# Reading a nanobody interface on a RelE/ParE family toxin

Target sequence: MRRYVLGPHFVRDFRALEALMSPADMETFDALLAAIVRDPESPQRVPSFYDPIRPSWLRRADPFLVHYAFNAERDEVAFLNLFRRR

Starting nanobody sequence: QVQLQESGGGLVQAGGSLRLSCAASGSILFITGMGWYRQAPGKQRELVAAIFSSGSTDYANSVKGRFTISRDNAANTVYLQMNSLKPEDTAVYYCNVKAYTTEALASDYWGQGTQVTVSS

Backbone model:
Amino acid sequence: MRRYVLGPHFVRDFRALEALMSPADMETFDALLAAIVRDPESPQRVPSFYDPIRPSWLRRADPFLVHYAFNAERDEVAFLNLFRRR
Amino acid sequence: QVQLQESGGGLVQAGGSLRLSCAASGSILFITGMGWYRQAPGKQRELVAAIFSSGSTDYANSVKGRFTISRDNAANTVYLQMNSLKPEDTAVYYCNVKAYTTEALASDYWGQGTQVTVSS
Repeated sequence: MRRYVLGPHFVRDFRALEALMSPADMETFDALLAAIVRDPESPQRVPSFYDPIRPSWLRRADPFLVHYAFNAERDEVAFLNLFRRR
Repeated sequence: QVQLQESGGGLVQAGGSLRLSCAASGSILFITGMGWYRQAPGKQRELVAAIFSSGSTDYANSVKGRFTISRDNAANTVYLQMNSLKPEDTAVYYCNVKAYTTEALASDYWGQGTQVTVSS
């Protein structure tokens, strides 16, 4: 499995949202993280313009939007932020 | 890797109480769910109680009102308070933890099991 890290803001975002997560929401969340780690360069990703110098990406599986970076040299995914729509 | 240490089982008379504990340790990044399953001889393993990251709980109908699941997040520990025990509760009880580790995305980890025997 490709290496991954959970950034401090991602962990904070998860903690803030976990009270609202049904079991189905947890399944969607787990699948989205797994999909990103499996294929961080998926054509389903969208560029994030959060930091114009350090590229980062967004992937969605409703109700979640995940912000991440991928270091191809280290073959490592870094999870940066987690958002929930509605 | 994840190690689960279960305790609190044993022999008790009908109407008695037991409290099961399960402490999770190892390369855990965070836990997303914890629970207890049981398996009686000749039967399939069944959910007894689960507690999710949201704090929501799920109980088997046969234990509602008698069993209470709780957790201590600082200690990565889940408890099952079992009151008004019946002979039908006799089983091996297994702790289950769903967690992210340094080696794996969300995976289920299982304890070795602890015997609960309720005599009539």

The target was a type II toxin-antitoxin system RelE/ParE family toxin from a Deltaproteobacteria bacterium. The site combined strand residues, including Tyr4 and Leu6, with helical surfaces running from Val11 to Ala19 and from Met26 to Val37. It was largely hydrophobic, with charges at Arg15, Glu18 and Asp30.

The binder, a 120-residue nanobody, approached it with three loops: CDR1 (including positions 29 to 33), CDR2 (52 to 56) and CDR3 (98 to 106). Numbering runs sequentially along each chain and follows no antibody scheme. Every change was made in the binder, on the best design so far. All structures and effects on binding described here came from computation, and none was measured.

## 1. Phe30Leu

With Phe30Leu introduced, the predicted affinity of the binder for the target rose sharply. In CDR1, Phe30 had rested against target Leu6, Phe14 and Phe29. Leucine kept the first two contacts, while binder Tyr100 gained one with target Tyr4. A smaller hydrophobic side chain may have let the neighboring loops settle more closely. This variant became the best design so far.

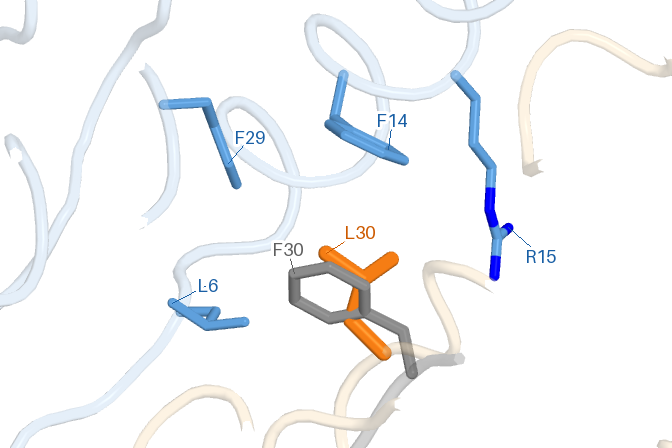
Phe30Leu beside target Leu6, Phe14, Arg15 and Phe29, with the old side chain gray, the new one orange and target residues blue. Here and below, any dashes link polar atoms that lie close in one sampled model; the text goes by what most predictions agree on, which may be fewer bonds.

## 2. Leu29Ile, Leu30Ile and Ala106Lys

Together, Leu29Ile, Leu30Ile and Ala106Lys amounted to a predicted downgrade to binding. Ile30 kept leucine's partners, and Lys106 formed a salt bridge with target Asp30, which alanine had only grazed. However, binder positions 29 and 100 both lost contact with target Tyr4. The added charge pair apparently did not make up for looser packing on the strand, and the changes were dropped.

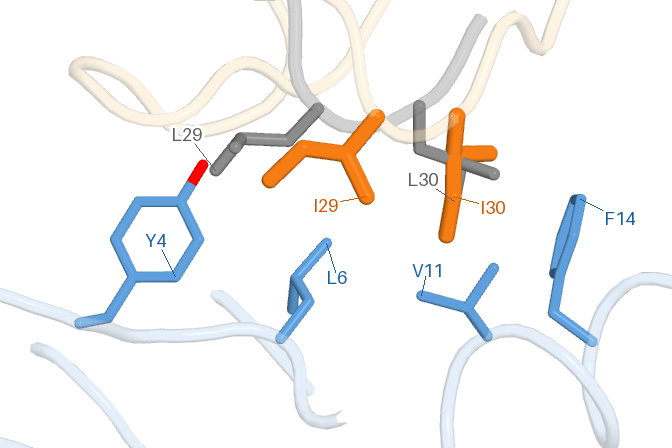
Leu30Ile and Leu29Ile near target Tyr4, Leu6, Val11 and Phe14.

## 3. Ser53Tyr, Ala104Pro and Leu105Phe

In the variant with Ser53Tyr, Ala104Pro and Leu105Phe, predicted recognition of the target was far poorer than in the best design so far. The binder could no longer be placed reliably. Ser53 had touched target Phe14 and Glu18, Ala104 had made a backbone hydrogen bond to target Tyr4, and Leu105 had nestled among target Met1, Tyr4, Ala34 and Val37. Proline lacks a backbone NH and the two aromatic rings needed more room, so any of the three could have been responsible.

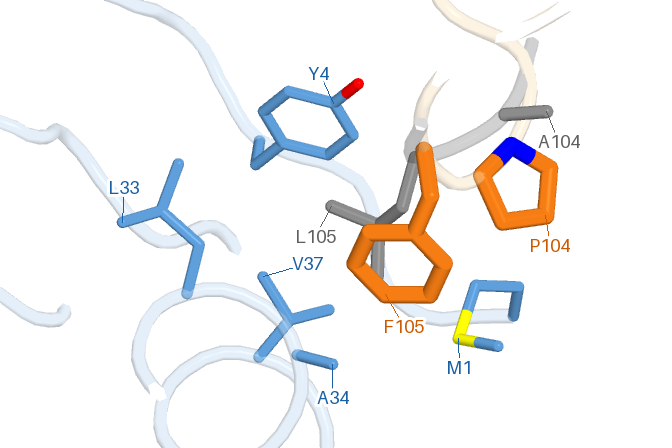
Leu105Phe and Ala104Pro with target Met1, Tyr4, Leu33, Ala34 and Val37.

## 4. Lys98Arg, Tyr100Gln and Glu103Ala

The computed outcome of Lys98Arg, Tyr100Gln and Glu103Ala was a greatly destabilized complex, with no dependable binding geometry. Lys98 had paired with target Asp30, and Glu103 had only brushed target Met1. Tyr100 had done more, covering target Tyr4, Phe29 and Leu33 and hydrogen bonding to Asp30. Replacing its ring with a polar amide was a plausible cause, although that change was not tested alone.

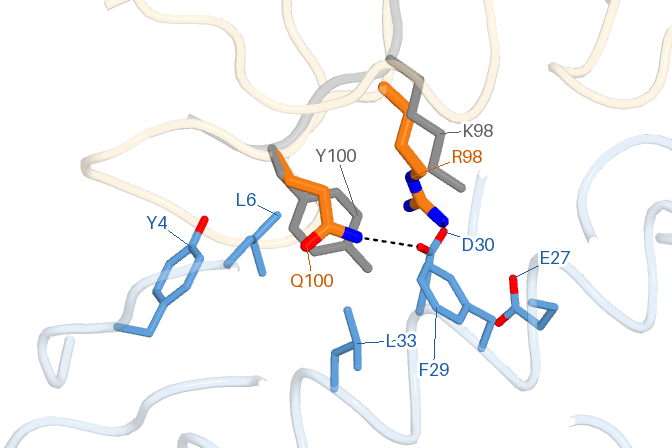
Tyr100Gln and Lys98Arg among target Tyr4, Leu6, Phe29, Asp30 and Leu33.

## 5. Ser53Asn, Tyr100Met and Glu103Ile

Relative to the best design so far, Ser53Asn, Tyr100Met and Glu103Ile made the nanobody a much poorer predicted binder. Again no convincing arrangement emerged. Methionine is hydrophobic but lacks the flat, rigid face that Tyr100 had laid against the target. That suggested a role for shape, though the changes beside target Glu18 and at the edge of the site may also have contributed.

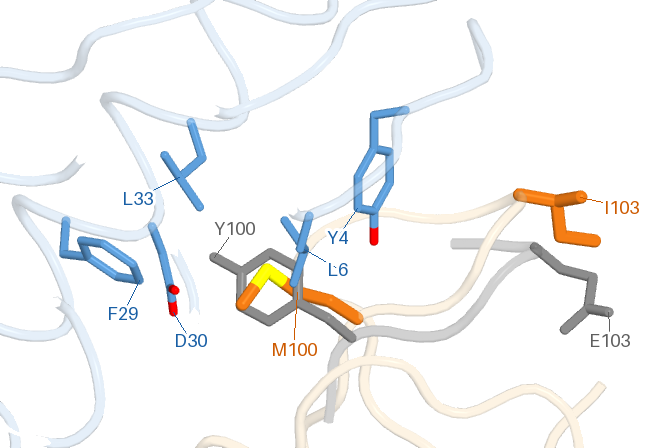
Tyr100Met and Glu103Ile, shown with target Tyr4, Leu6, Phe29, Asp30 and Leu33.

## 6. Lys98Arg and Tyr100Phe

With Lys98Arg and Tyr100Phe introduced, predicted affinity fell. Arginine preserved the salt bridge to target Asp30. Phenylalanine, lacking a hydroxyl, gave up the hydrogen bond to that residue and traded contact with target Phe29 for Leu6. Binder Ser53 and Ser54 gained hydrogen bonds to target Glu18, but in CDR1, Leu29 left target Leu6 and Thr32 left target Met26. The losses seemed to outweigh the gains, and the Leu30 design remained the best so far.

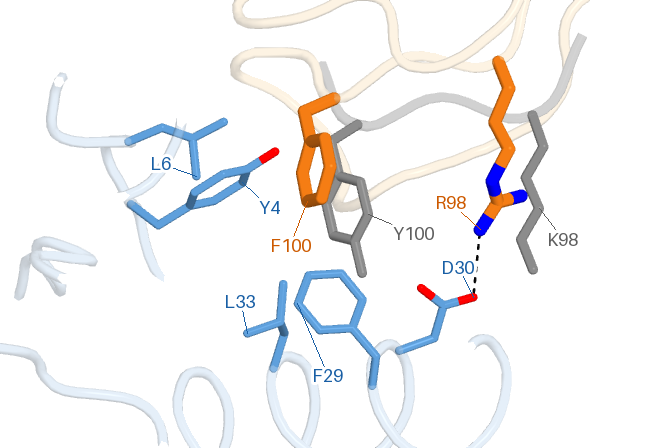
Tyr100Phe and Lys98Arg facing target Tyr4, Leu6, Phe29, Asp30 and Leu33.

## 7. Leu30Asn and Thr101Asn

Leu30Asn with Thr101Asn was a major downgrade to predicted binding, leaving the binder's position uncertain. Leu30 had lain on target Leu6 and Phe14, nonpolar partners that offer an amide no compensation for shedding water. Thr101 had bonded to target Tyr4 through its backbone, which asparagine could in principle also do. The polar group at position 30 was therefore the likelier cause.

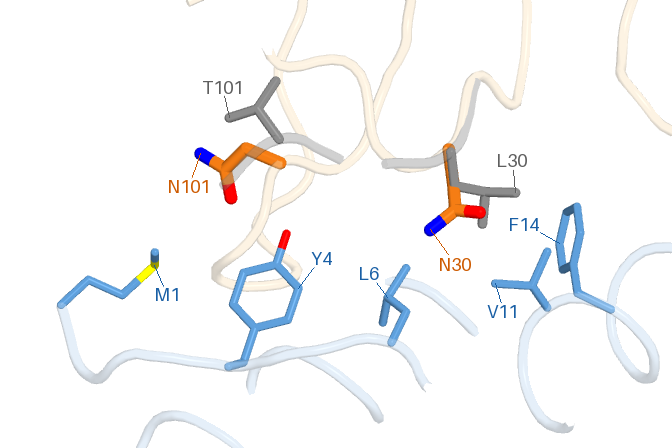
Leu30Asn and Thr101Asn laid onto the earlier design's pose, near target Tyr4, Leu6, Val11 and Phe14.

## 8. Ser53Asp and Ser54Thr

In the Ser53Asp and Ser54Thr variant, modelled recognition of the target was poorer than in the best design so far. Asp53 formed a salt bridge with target Arg15, but lost serine's packing on target Phe14 and brought a negative charge close to target Glu18. Thr54 stayed against target Ala19 without the former backbone hydrogen bond to Glu18. Repulsion and the missing bond may together have outweighed the new ion pair.

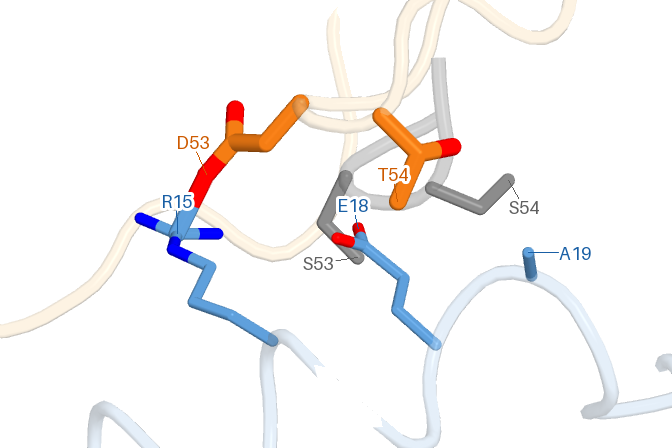
Ser53Asp and Ser54Thr beside target Arg15, Glu18 and Ala19, with the old binder laid onto the new pose.

## 9. Thr32Ser, Lys98Arg and Tyr100Phe

The predicted outcome of Thr32Ser, Lys98Arg and Tyr100Phe was a more stable complex, and all three were carried forward. Whereas Thr32 had touched target Met26, Ser32 lay against target Phe14 and hydrogen bonded to Glu18. Arg98 took over the Met26 contact while pairing with target Asp30, and Phe100 spanned target Tyr4, Leu6, Phe14, Phe29 and Leu33.

Binder Gly33 gained a backbone hydrogen bond to target Glu18, Phe52 gained contact with the same residue, and Leu30 reached target Val11. Binder Leu29 and Leu105 lost target Leu6 and Met1, respectively. Only Thr32Ser distinguished this variant from variant 6, so serine made the difference in this background. Removing a methyl group probably let CDR1 approach the helix more closely.

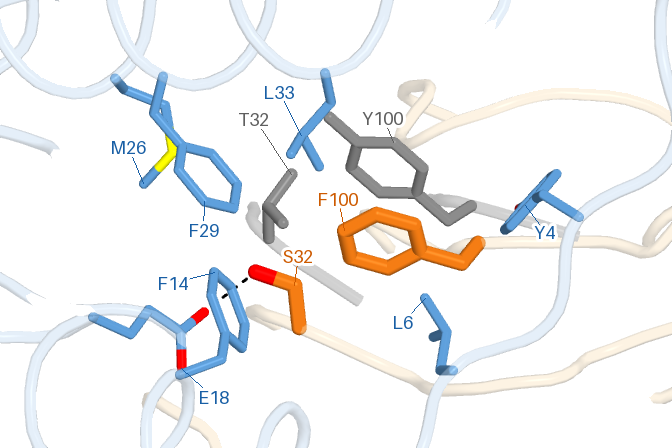
Tyr100Phe and Thr32Ser with target Tyr4, Leu6, Phe14, Glu18, Met26, Phe29 and Leu33.

## 10. Phe100Trp and Glu103Met

Compared with the best design so far, Phe100Trp and Glu103Met gave a far poorer predicted binder, with no trustworthy placement on the target. Glu103 had been peripheral, whereas Phe100 had been surrounded by hydrophobic target side chains. The larger indole ring may not have fitted, although the change at position 103 could not be excluded.

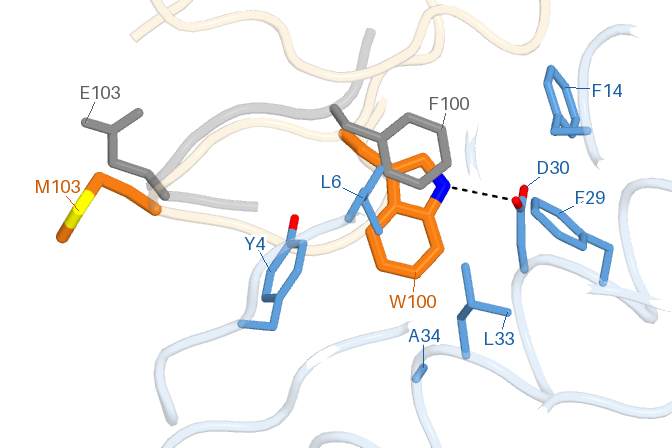
Phe100Trp and Glu103Met, shown with target Tyr4, Leu6, Phe14, Phe29 and Leu33.

## 11. Leu29Tyr and Ser32Lys

With Leu29Tyr and Ser32Lys introduced, computed affinity dropped steeply. Tyr29 kept leucine's contact with target Tyr4. Lys32 still touched target Phe14, but exchanged the hydrogen bond to Glu18 for a salt bridge with target Asp30. Binder Arg98 lost its own bridge to that aspartate, and Leu30 lost target Phe14. Although binder Ala106 gained contact with target Asp30, the lysine seemed mainly to displace existing interactions.

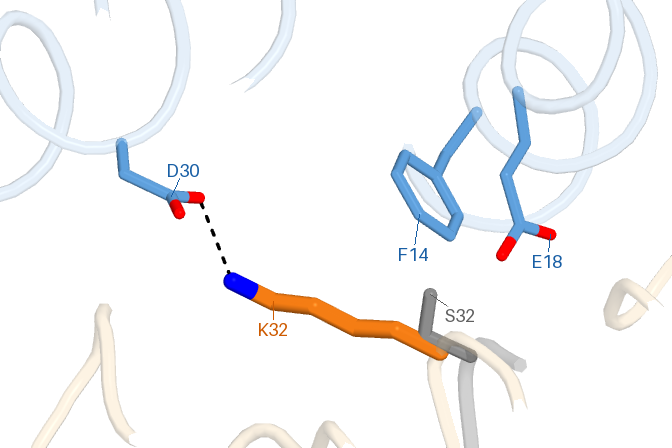
Ser32Lys among target Phe14, Glu18 and Asp30.

## 12. Ser32His

Ser32His alone was a large predicted downgrade to binding. Histidine touched target Phe14 and Met26 but did not reproduce serine's hydrogen bond to Glu18. Binder Gly33 also lost its bond to that glutamate, and Arg98 lost contact with target Met26. The ring was probably too bulky for a position where the loop ran close to the helix.

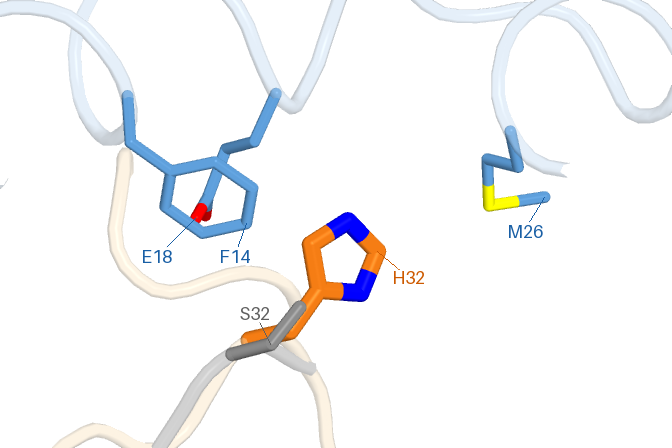
Ser32His beside target Phe14, Glu18 and Met26.

## 13. Phe52Tyr and Thr101Val

In the variant carrying Phe52Tyr and Thr101Val, predicted recognition was far poorer than in the best design so far, and no reliable complex was obtained. Phe52 had leaned on target Glu18 and Ala19, where an added hydroxyl may have lacked room. Valine resembles Thr101 in shape and could in principle keep its backbone bond to target Tyr4. The earlier contacts did not reveal which change mattered.

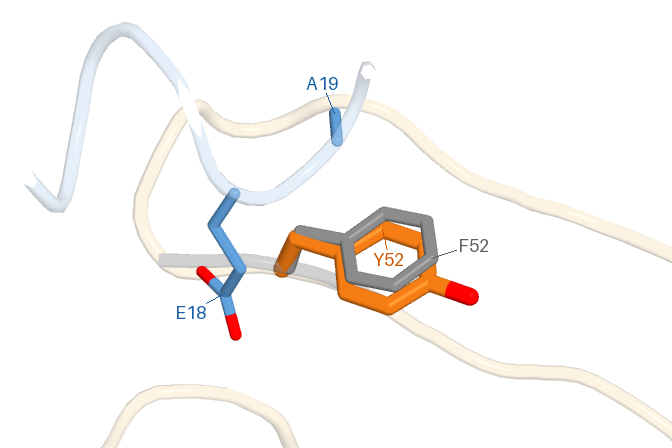
Phe52Tyr laid onto the earlier design's pose, next to target Glu18 and Ala19.

## 14. Phe52Ala and Ser53Met

The modelled outcome of Phe52Ala and Ser53Met was a much more stable complex, and both changes were kept. Ala52 retained contact with target Ala19 but not Glu18. Met53 gave up serine's side-chain hydrogen bond to target Glu18, kept the backbone one, and lay across Phe14, Arg15 and Glu18. Binder Phe100 lost contact with target Phe29.

Methionine's flexible chain suits both an aromatic ring and the nonpolar stems of charged residues. Moving bulk from position 52 to 53 may thus have matched the helix better, but neither change was tested separately.

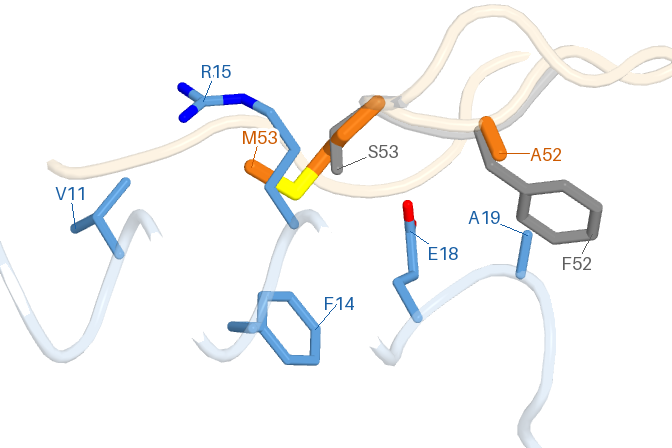
Ser53Met and Phe52Ala against target Val11, Phe14, Arg15, Glu18 and Ala19.

## 15. Gly33Ala, Ala52Ser and Thr101Gly

Relative to the best design so far, Gly33Ala, Ala52Ser and Thr101Gly made the nanobody a poorer predicted binder. Ala33 and Gly101 preserved the backbone bonds to target Glu18 and Tyr4, and binder Phe100 regained target Phe29. Ser52 only skimmed target Ala19, where alanine had packed. That loss, or greater loop flexibility from glycine, might have contributed, but the contacts offered no firm explanation.

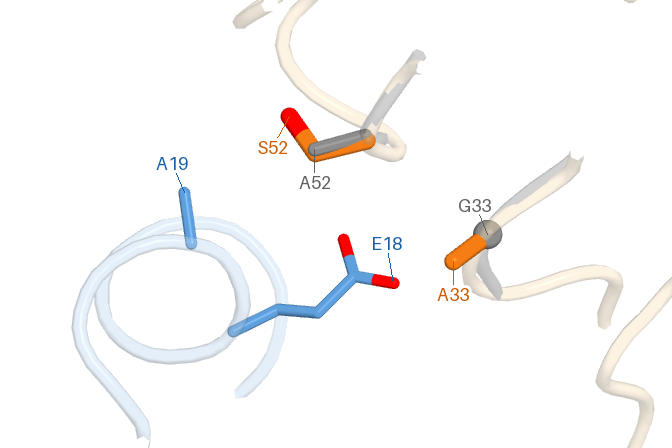
Ala52Ser and Gly33Ala near target Glu18 and Ala19.

## 16. Ser54Pro

With Ser54Pro introduced, predicted affinity fell sharply. Serine had made only glancing contact with target Arg15, Glu18 and Ala19, and proline made none that persisted. The larger effects lay elsewhere: binder Ser32 and Gly33 lost their hydrogen bonds to target Glu18, and Ala52 left target Ala19, although Phe100 regained target Phe29. Proline's constrained backbone probably reshaped CDR2 and shifted the binder on the helix.

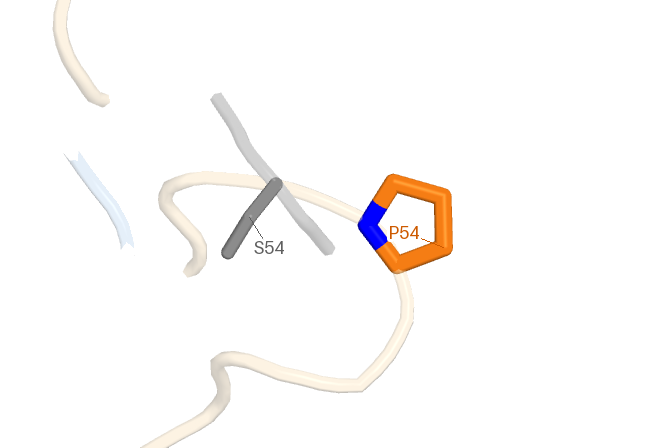
Ser54Pro with the old binder laid onto the new pose and no target residue close enough to be drawn.

## 17. Ser32His, Ser56Pro and Leu105Ile

Ser32His, Ser56Pro and Leu105Ile together were a severe downgrade to predicted binding. Position 56 stayed marginal, while Ile105 kept target Tyr4 and Leu33 but no longer reached Ala34 or Val37. Binder residues 32, 33 and 53 lost bonds or packing with target Glu18, and Ala52 left target Ala19. Binder Ser54 gained bonds to target Glu18, and Phe100 regained target Phe29. Because Ser32His alone had already caused a large predicted loss, the cost of the other changes remained unclear.

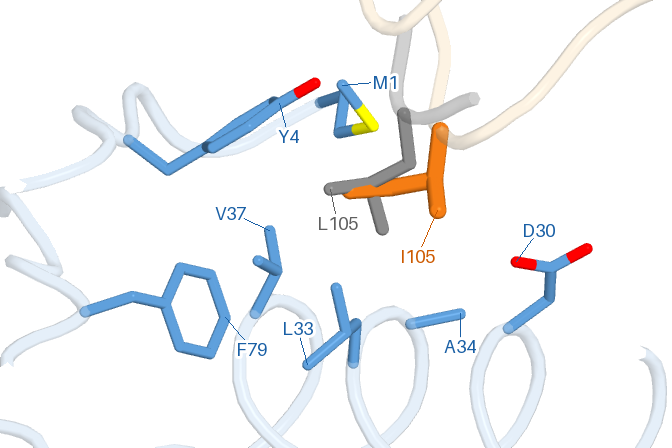
Leu105Ile among target Tyr4, Leu33, Ala34, Val37 and Phe79.

## The final design

Variant 14 was the best overall, carrying Phe30Leu, Thr32Ser, Phe52Ala, Ser53Met, Lys98Arg and Tyr100Phe. Its interface was modelled with confidence, and its predicted binding was far better than that of the starting nanobody.

Final sequence: QVQLQESGGGLVQAGGSLRLSCAASGSILLISGMGWYRQAPGKQRELVAAIAMSGSTDYANSVKGRFTISRDNAANTVYLQMNSLKPEDTAVYYCNVRAFTTEALASDYWGQGTQVTVSS

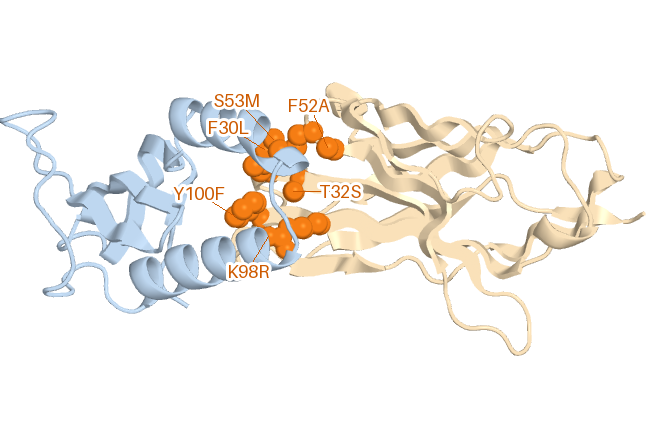
The whole final complex, with the target pale blue, the binder pale orange and the side chains that differ from the start as orange spheres.

## What the target asked of a binder

The predictions favored closely fitted hydrophobic side chains: leucine at binder position 30 against target Leu6, Val11 and Phe14, and phenylalanine at 100 against target Tyr4, Leu6, Phe14 and Leu33. Binder Leu105 extended the packing to target Ala34 and Val37. Binder Leu29 and the backbone of residues 101 and 104 held target Tyr4.

Around target Glu18, they favored small residues, with binder Ser32 and Gly33 supplying hydrogen bonds, and the pairing of Ala52 with Met53 along the helix. A positive residue at binder position 98 complemented target Asp30, with arginine and Phe100 favored once Ser32 was present.

The clearest things to avoid were bulk at binder position 32 and proline at 54. Variants with a polar residue at 30, an acid at 53, or glutamine, methionine or tryptophan at 100 also had poorer predicted binding, though each carried other changes. New salt bridges did not improve the predictions when they came with the loss of existing packing or hydrogen bonds.